Editing a nanobody against a bacterial DUF4129 domain-containing protein

The target, a bacterial DUF4129 domain-containing protein or one domain of it: MWILTTIGFFSIVQKPRQSGLTIRSRVATDLDRLRTTYLPTLSATVAGAGTDYPYRATVGREEFALALAQIARDITYANFKGEVARRHGHERERTYSKVWGVLQELEGGSS

The starting nanobody: QVQLQESGGGLVQAGGSLRLSCAASGNISSSYLMGWYRQAPGKEREFVAAIYSSGATLYADSVKGRFTISRDNAKNTVYLQMNSLKPEDTAVYYCASGGQKYWGQGTQVTVSS

The predicted pose of the binder on its target:
Amino acid sequence: MWILTTIGFFSIVQKPRQSGLTIRSRVATDLDRLRTTYLPTLSATVAGAGTDYPYRATVGREEFALALAQIARDITYANFKGEVARRHGHERERTYSKVWGVLQELEGGSS
Amino acid sequence: QVQLQESGGGLVQAGGSLRLSCAASGNISSSYLMGWYRQAPGKEREFVAAIYSSGATLYADSVKGRFTISRDNAKNTVYLQMNSLKPEDTAVYYCASGGQKYWGQGTQVTVSS
């Protein structure tokens, strides 16, 4: 699963033989923010893995589900990109706007 | 502008129980994650338990089955029931709110053998 949130961008997978989930990020501070705001049981961030993502941590499946539910309950903003700019600045907002632009190509699949 | 006040700490024998309270005041949102952290001398502050406004709870593995966090949203108060206490639970216990943005002053818990 990929999620774009006001906390950060995350990739979530279950690795082979793992009972919990691996949460991966492009930016270490995204994982730190997730840990301090919603997931206090998220493990310490591991850096420098030679994989698709430079940063990772692990968490229990049920704990991740509870955090996602609370993130959803906390949505109070009318505009996601505006809230990202307010919390993290225009550089992060610009990056997410490019993703939004790429995802508009899904509309072209009907034409 | 959130103030947190812990109470209920003290000295207790191993196997005993304590109940900590954290009263929150000021401009508080009922959607805040509230929780307990602890710090033993010479160690880093560690997570103990947390509760969402929904009532859903999280626990550190070291306290699962022994500690119970609860919440009274009308009073903006969080409780930590600590049972089967061990000397390893000796620490200053801190209440936190707003994703660790606000901290109390701490309450000492000492578990004697």

Numbering runs sequentially along each chain, not by an antibody scheme. The target site comprises helical T36 to Y38, the loop from L39 to T41, and a helical face from E63 to D74. The nanobody sets CDR1 against Y38, CDR2 against L66 and Q70, and CDR3 against T36, while its framework F47 rests on the loop. All structures and binding outcomes here come from computation, and none has been measured. Each round edits the incumbent, the best design so far.

Round 1 makes L33→D in CDR1 and A56→I in CDR2. The leucine lies against target Y38, the alanine against target L66. The modelled interaction gets much weaker, and no reliable pose emerges. Burying a carboxylate may be costly, or isoleucine may crowd the helix.

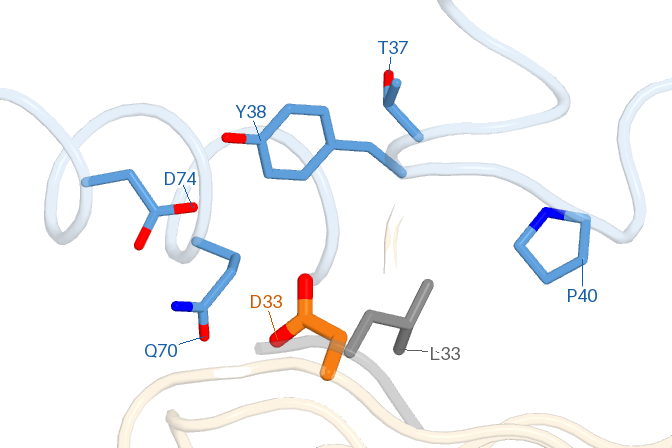
L33→D overlaid on the earlier pose near target Y38 and P40, with the old side chain gray, the new one orange and target residues blue. Each close-up shows one of several predicted models, with close polar atoms joined by dashes; some don't hold up in repeat predictions, and the text doesn't count them.

Round 2 tries Y52→R and S53→N in CDR2. Y52 hydrogen-bonds to the backbone of target Y38 and leans on L66 and Q70, while S53 only grazes Q70. The pair is predicted to impair binding severely. The variant cannot be placed with confidence; a flexible cation plausibly substitutes poorly for a ring lying against leucine.

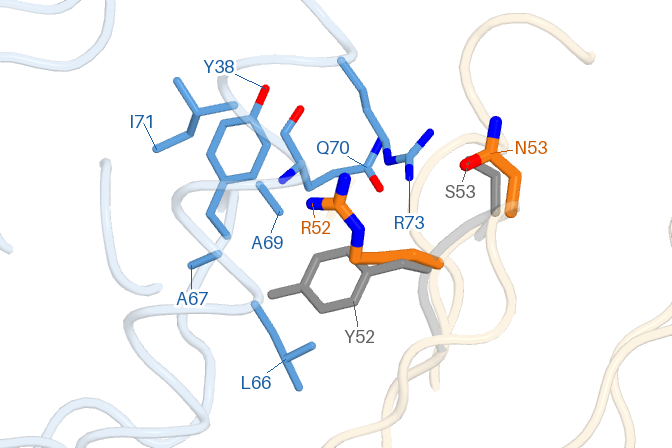
Y52→R and S53→N overlaid on the earlier pose, near target Y38, L66 and Q70.

Round 3 combines Y52→E, at that same hydrogen-bonding tyrosine, with G99→L in CDR3, where glycine brushes target T36 and T37. This is predicted to be very harmful, and the pose is uncertain. Glutamate may forfeit the ring's packing, and leucine may not fit where glycine does.

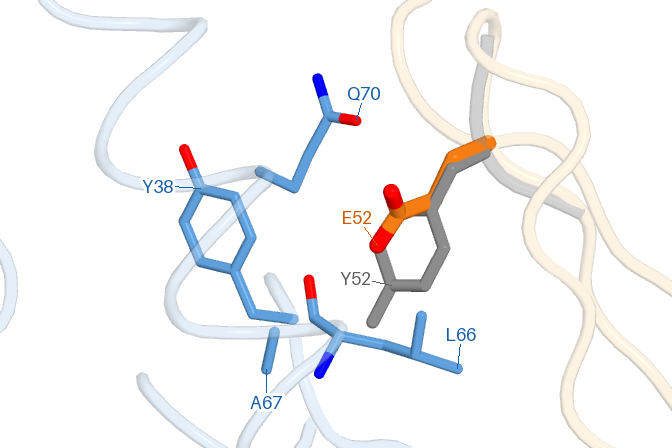
Y52→E overlaid on the earlier pose, among target Y38, L66, A67 and Q70.

Round 4 brings S54→W in CDR2 and G98→N in CDR3. S54 just reaches target Q70 and R73; G98 has no lasting contact. The modelled interaction gets stronger, and both edits enter the incumbent. W54 lies across target L66, A69 and R73, while binder Y52 gains contact with A67 and the S53 backbone hydrogen-bonds to Q70. Better coverage of the helix is a likely reason, though N98, still without a steady partner, could act indirectly.

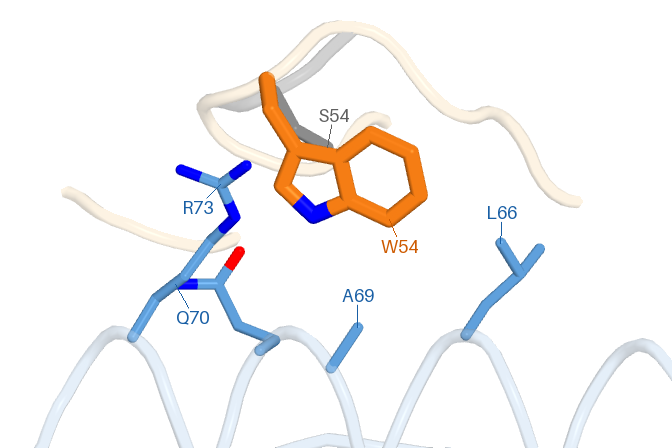
S54→W beside target L66, A69, Q70 and R73.

Round 5 makes Y32→R in CDR1, where tyrosine rests on target D74, and A56→G, removing the methyl against target L66. The pair is predicted to improve binding and is carried forward. R32 forms a salt bridge with target D74, hydrogen-bonds to Y38 and lies along Y38 and Q70, although target R87 puts a like charge nearby. G56 hardly meets L66, but binder L33 now reaches P40, Y52 presses on Y38, and W54 hydrogen-bonds to the L66 backbone. Charge pairing, closer seating of CDR2, or both may be responsible.

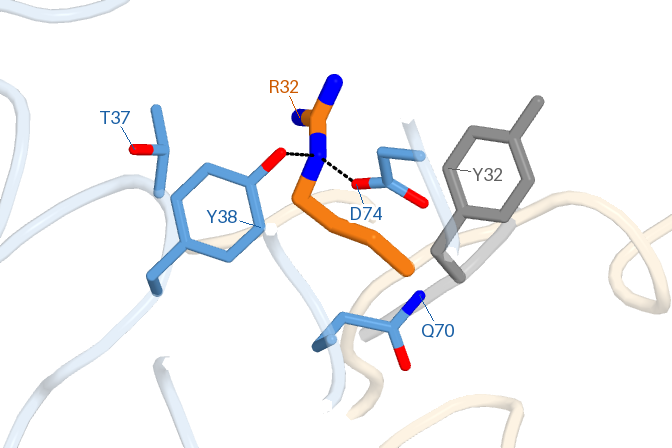
Y32→R with target Y38, Q70 and D74.

Round 6 applies R32→K to that salt-bridging arginine, with G99→P at the glycine skimming target T36 and T37. The modelled interaction becomes far weaker. K32 touches target Q70 and D74 without the salt bridge or the bond to Y38. P99 settles against T36 and T37, but binder S53 and W54 lose their backbone-mediated hydrogen bonds. Lysine's smaller bonding repertoire or proline's rigidity could be to blame.

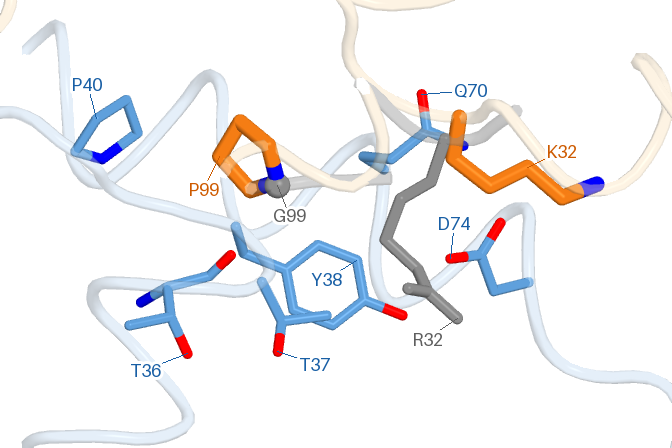
R32→K and G99→P with target T36, T37, Q70 and D74.

Round 7 introduces G56→W and L58→Y in CDR2. The glycine sits lightly by target L66, and the leucine rests on target P40 and E63. The prediction is that binding is badly impaired. With no dependable pose, crowding by the two larger side chains is only a guess.

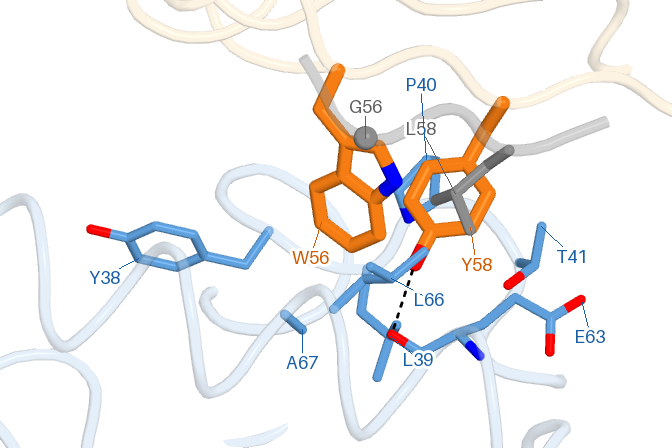
G56→W and L58→Y near target P40, E63 and L66.

Round 8 tests Y52→M and S53→H. Besides its backbone bond to target Y38, Y52 now lies against Y38, L66, A67 and Q70, and S53 bonds to Q70 through both backbone and side chain. The edits are predicted to be strongly harmful, leaving the placement unresolved. Methionine lacks the tyrosine hydroxyl, and histidine may be too large to mimic serine.

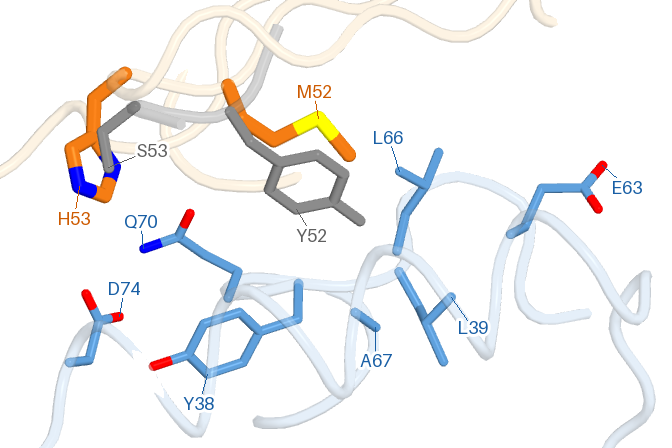
Y52→M and S53→H with target Y38, L66, A67 and Q70.

In round 9, Y52→D replaces the ring between target Y38 and L66, and Y59→A trims a CDR2 residue that grazes target T41. The modelled interaction weakens sharply, with no convincing pose. Aspartate is probably too short and polar to fill the space at 52, though losing Y59 could also unsettle the nanobody.

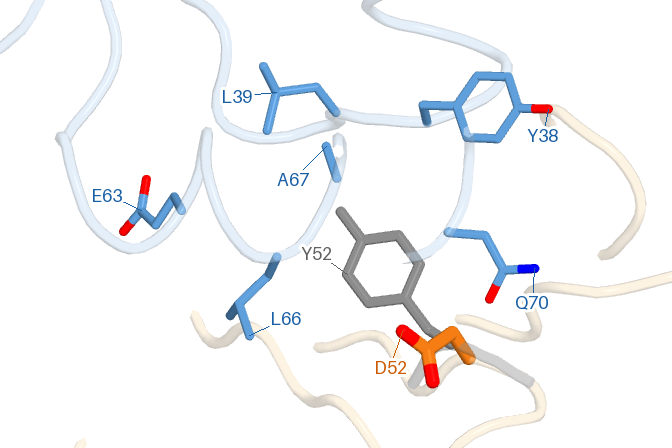
Y52→D overlaid on the earlier pose, near target Y38, E63 and L66.

Round 10 pairs S53→N, at the serine bonded to target Q70, with L58→Y, at the leucine on target P40 and E63. Together they are predicted to impair binding greatly. No trustworthy pose is available to explain it, but both edits enlarge side chains that may already fit snugly.

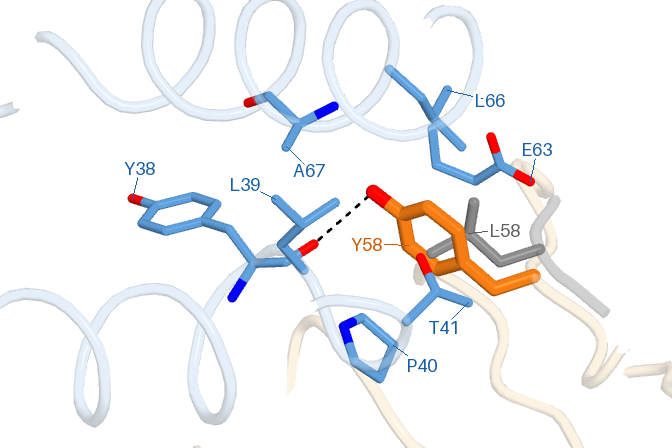
L58→Y beside target P40, T41 and E63.

Round 11 makes Y52→F, at the tyrosine bonded to target Y38, and G99→D, at the glycine bordering target T36 and T37. The result is a much weaker modelled interaction. F52 keeps the ring's packing but loses the hydrogen bond, binder W54 loses its bond to L66, and D99 meets target T37. This suggests that the hydroxyl matters, although the new aspartate may share the cost.

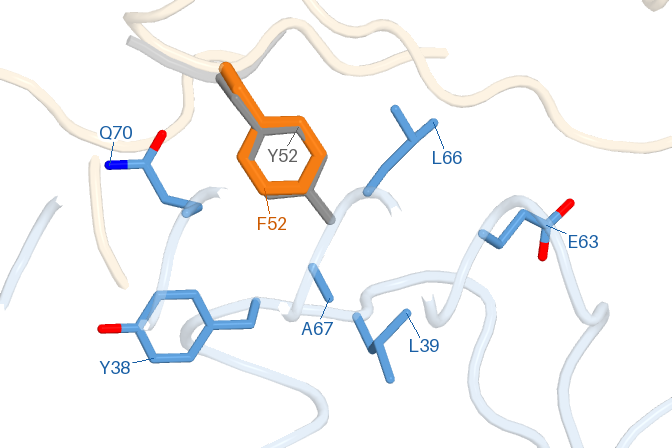
Y52→F among target Y38, L66, A67 and Q70.

Round 12 tries L33→F and Y52→N. Both old residues touch target Y38, with L33 also on P40 and Y52 on the helical face. The combination is predicted to be very harmful, and no clear binding mode appears. Phenylalanine may overfill one space while asparagine underfills its neighbour.

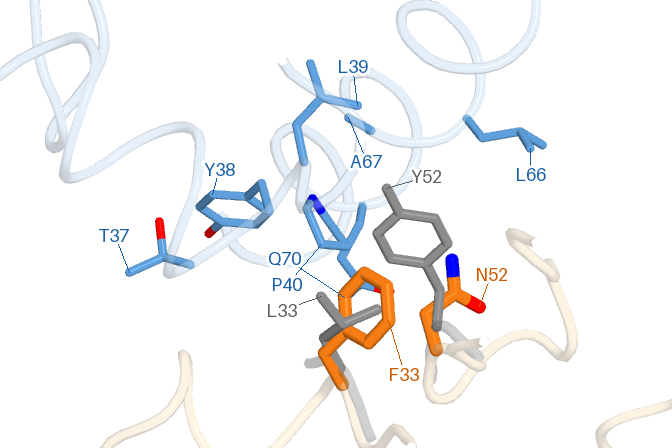
L33→F and Y52→N overlaid on the earlier pose, near target Y38, P40 and L66.

Round 13 makes M34→P in CDR1 and the reversion W54→S. M34 has no steady target contact, whereas W54 covers target L66, A69, Q70 and R73 and bonds to the L66 backbone. The pair is predicted to be helpful, and the variant becomes the incumbent. P34 has no regular partner either, and S54 only skims the helix. Binder Y52 stops packing against Y38 but keeps its hydrogen bond, and a salt bridge between binder K64 and target E63 disappears. The contacts do not explain the gain; proline might favorably reshape CDR1.

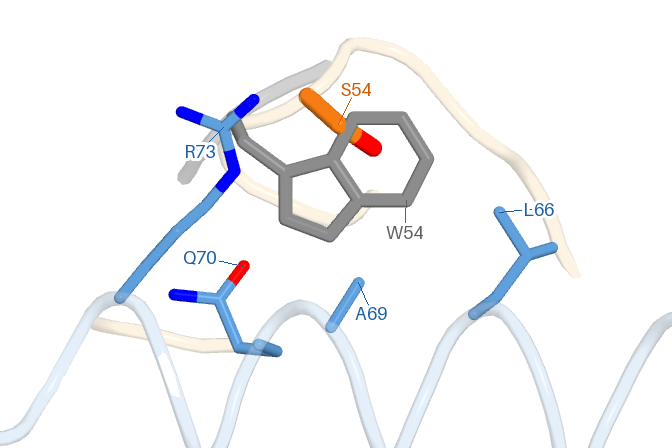
W54→S beside target L66, A69, Q70 and R73.

Round 14 tests R32→K and S53→T. In this incumbent R32 simply lies against target Y38, Q70 and D74, and S53 still bonds to Q70. The edits are predicted to be harmless, with little change either way, so the incumbent stays. K32 retains only the D74 contact, while T53 preserves serine's hydrogen bonds, presumably because it too offers a short hydroxyl side chain. Lysine's acceptability here casts suspicion on P99 in round 6, though the backgrounds differ.

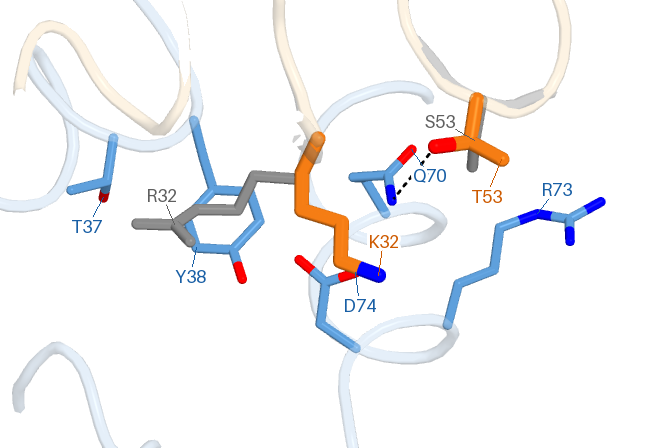
R32→K and S53→T with target Y38, Q70 and D74.

Round 15 makes R32→Y, at the arginine spanning target Y38, Q70 and D74, and S54→W, at the serine skimming the helix. The modelled interaction gets weaker, and neither edit is kept. Y32 touches only D74, W54 covers the helix again, and binder K64 regains its salt bridge to E63. Losing the positive charge near D74 may outweigh those gains, or tryptophan may suit this background less well.

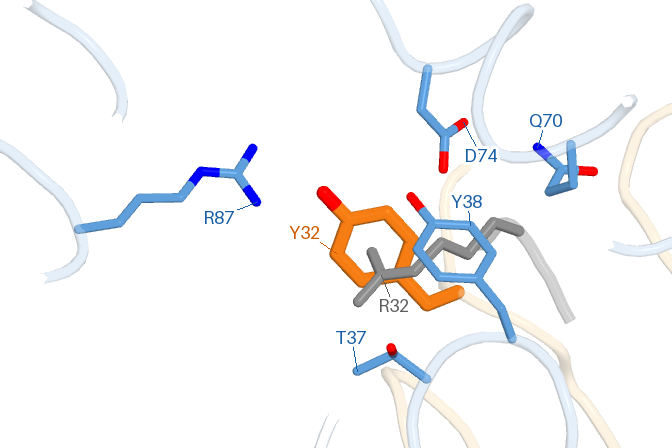
R32→Y with target Y38, Q70, D74 and R87.

Round 16 combines Y52→G with T57→I in CDR2. Y52 bonds to target Y38 and rests on L66, A67 and Q70; T57 scarcely reaches L66. The edits are predicted to impair binding heavily, and the variant has no credible pose. Removing the ring probably leaves a hole in the middle of the interface.

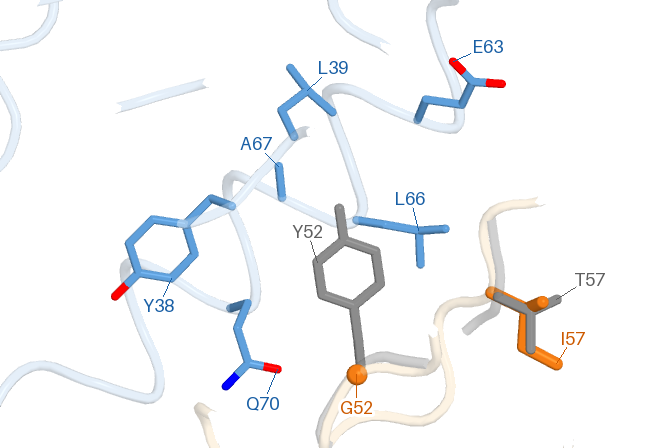
Y52→G and T57→I overlaid on the earlier pose, near target Y38, L66 and Q70.

The best design is the one from round 13, carrying Y32→R, M34→P, A56→G and G98→N, with serine restored at 54. Its predicted binding is far better than the start's, though the modelled interface is only moderately confident.

Its sequence: QVQLQESGGGLVQAGGSLRLSCAASGNISSSRLPGWYRQAPGKEREFVAAIYSSGGTLYADSVKGRFTISRDNAKNTVYLQMNSLKPEDTAVYYCASNGQKYWGQGTQVTVSS

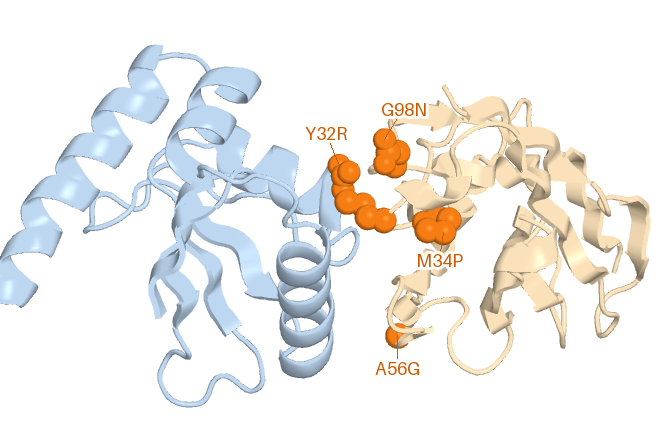
The whole final complex, with the target pale blue, the binder pale orange and side chains that differ from the start as orange spheres.

Because edits always come in pairs, preferences at single positions are inferences. The predictions most consistently favor tyrosine at binder position 52, bonding to the target's Y38 backbone with its ring against L66, A67 and Q70. Beside it they favor a small hydroxyl residue, serine or threonine, at 53 for target Q70, and arginine, or possibly lysine, at 32 near target D74. Binder L33, F47 and L58 supply a hydrophobic surface around target P40, and Q100 rests on target T36. Position 56 seems best kept small, and 54 needs no large aromatic once P34 is present. The predictions disfavor every design that replaces Y52, even with phenylalanine, as well as those with aspartate or phenylalanine at 33, asparagine or histidine at 53, added bulk at 56 or 58, or leucine, proline or aspartate in place of G99.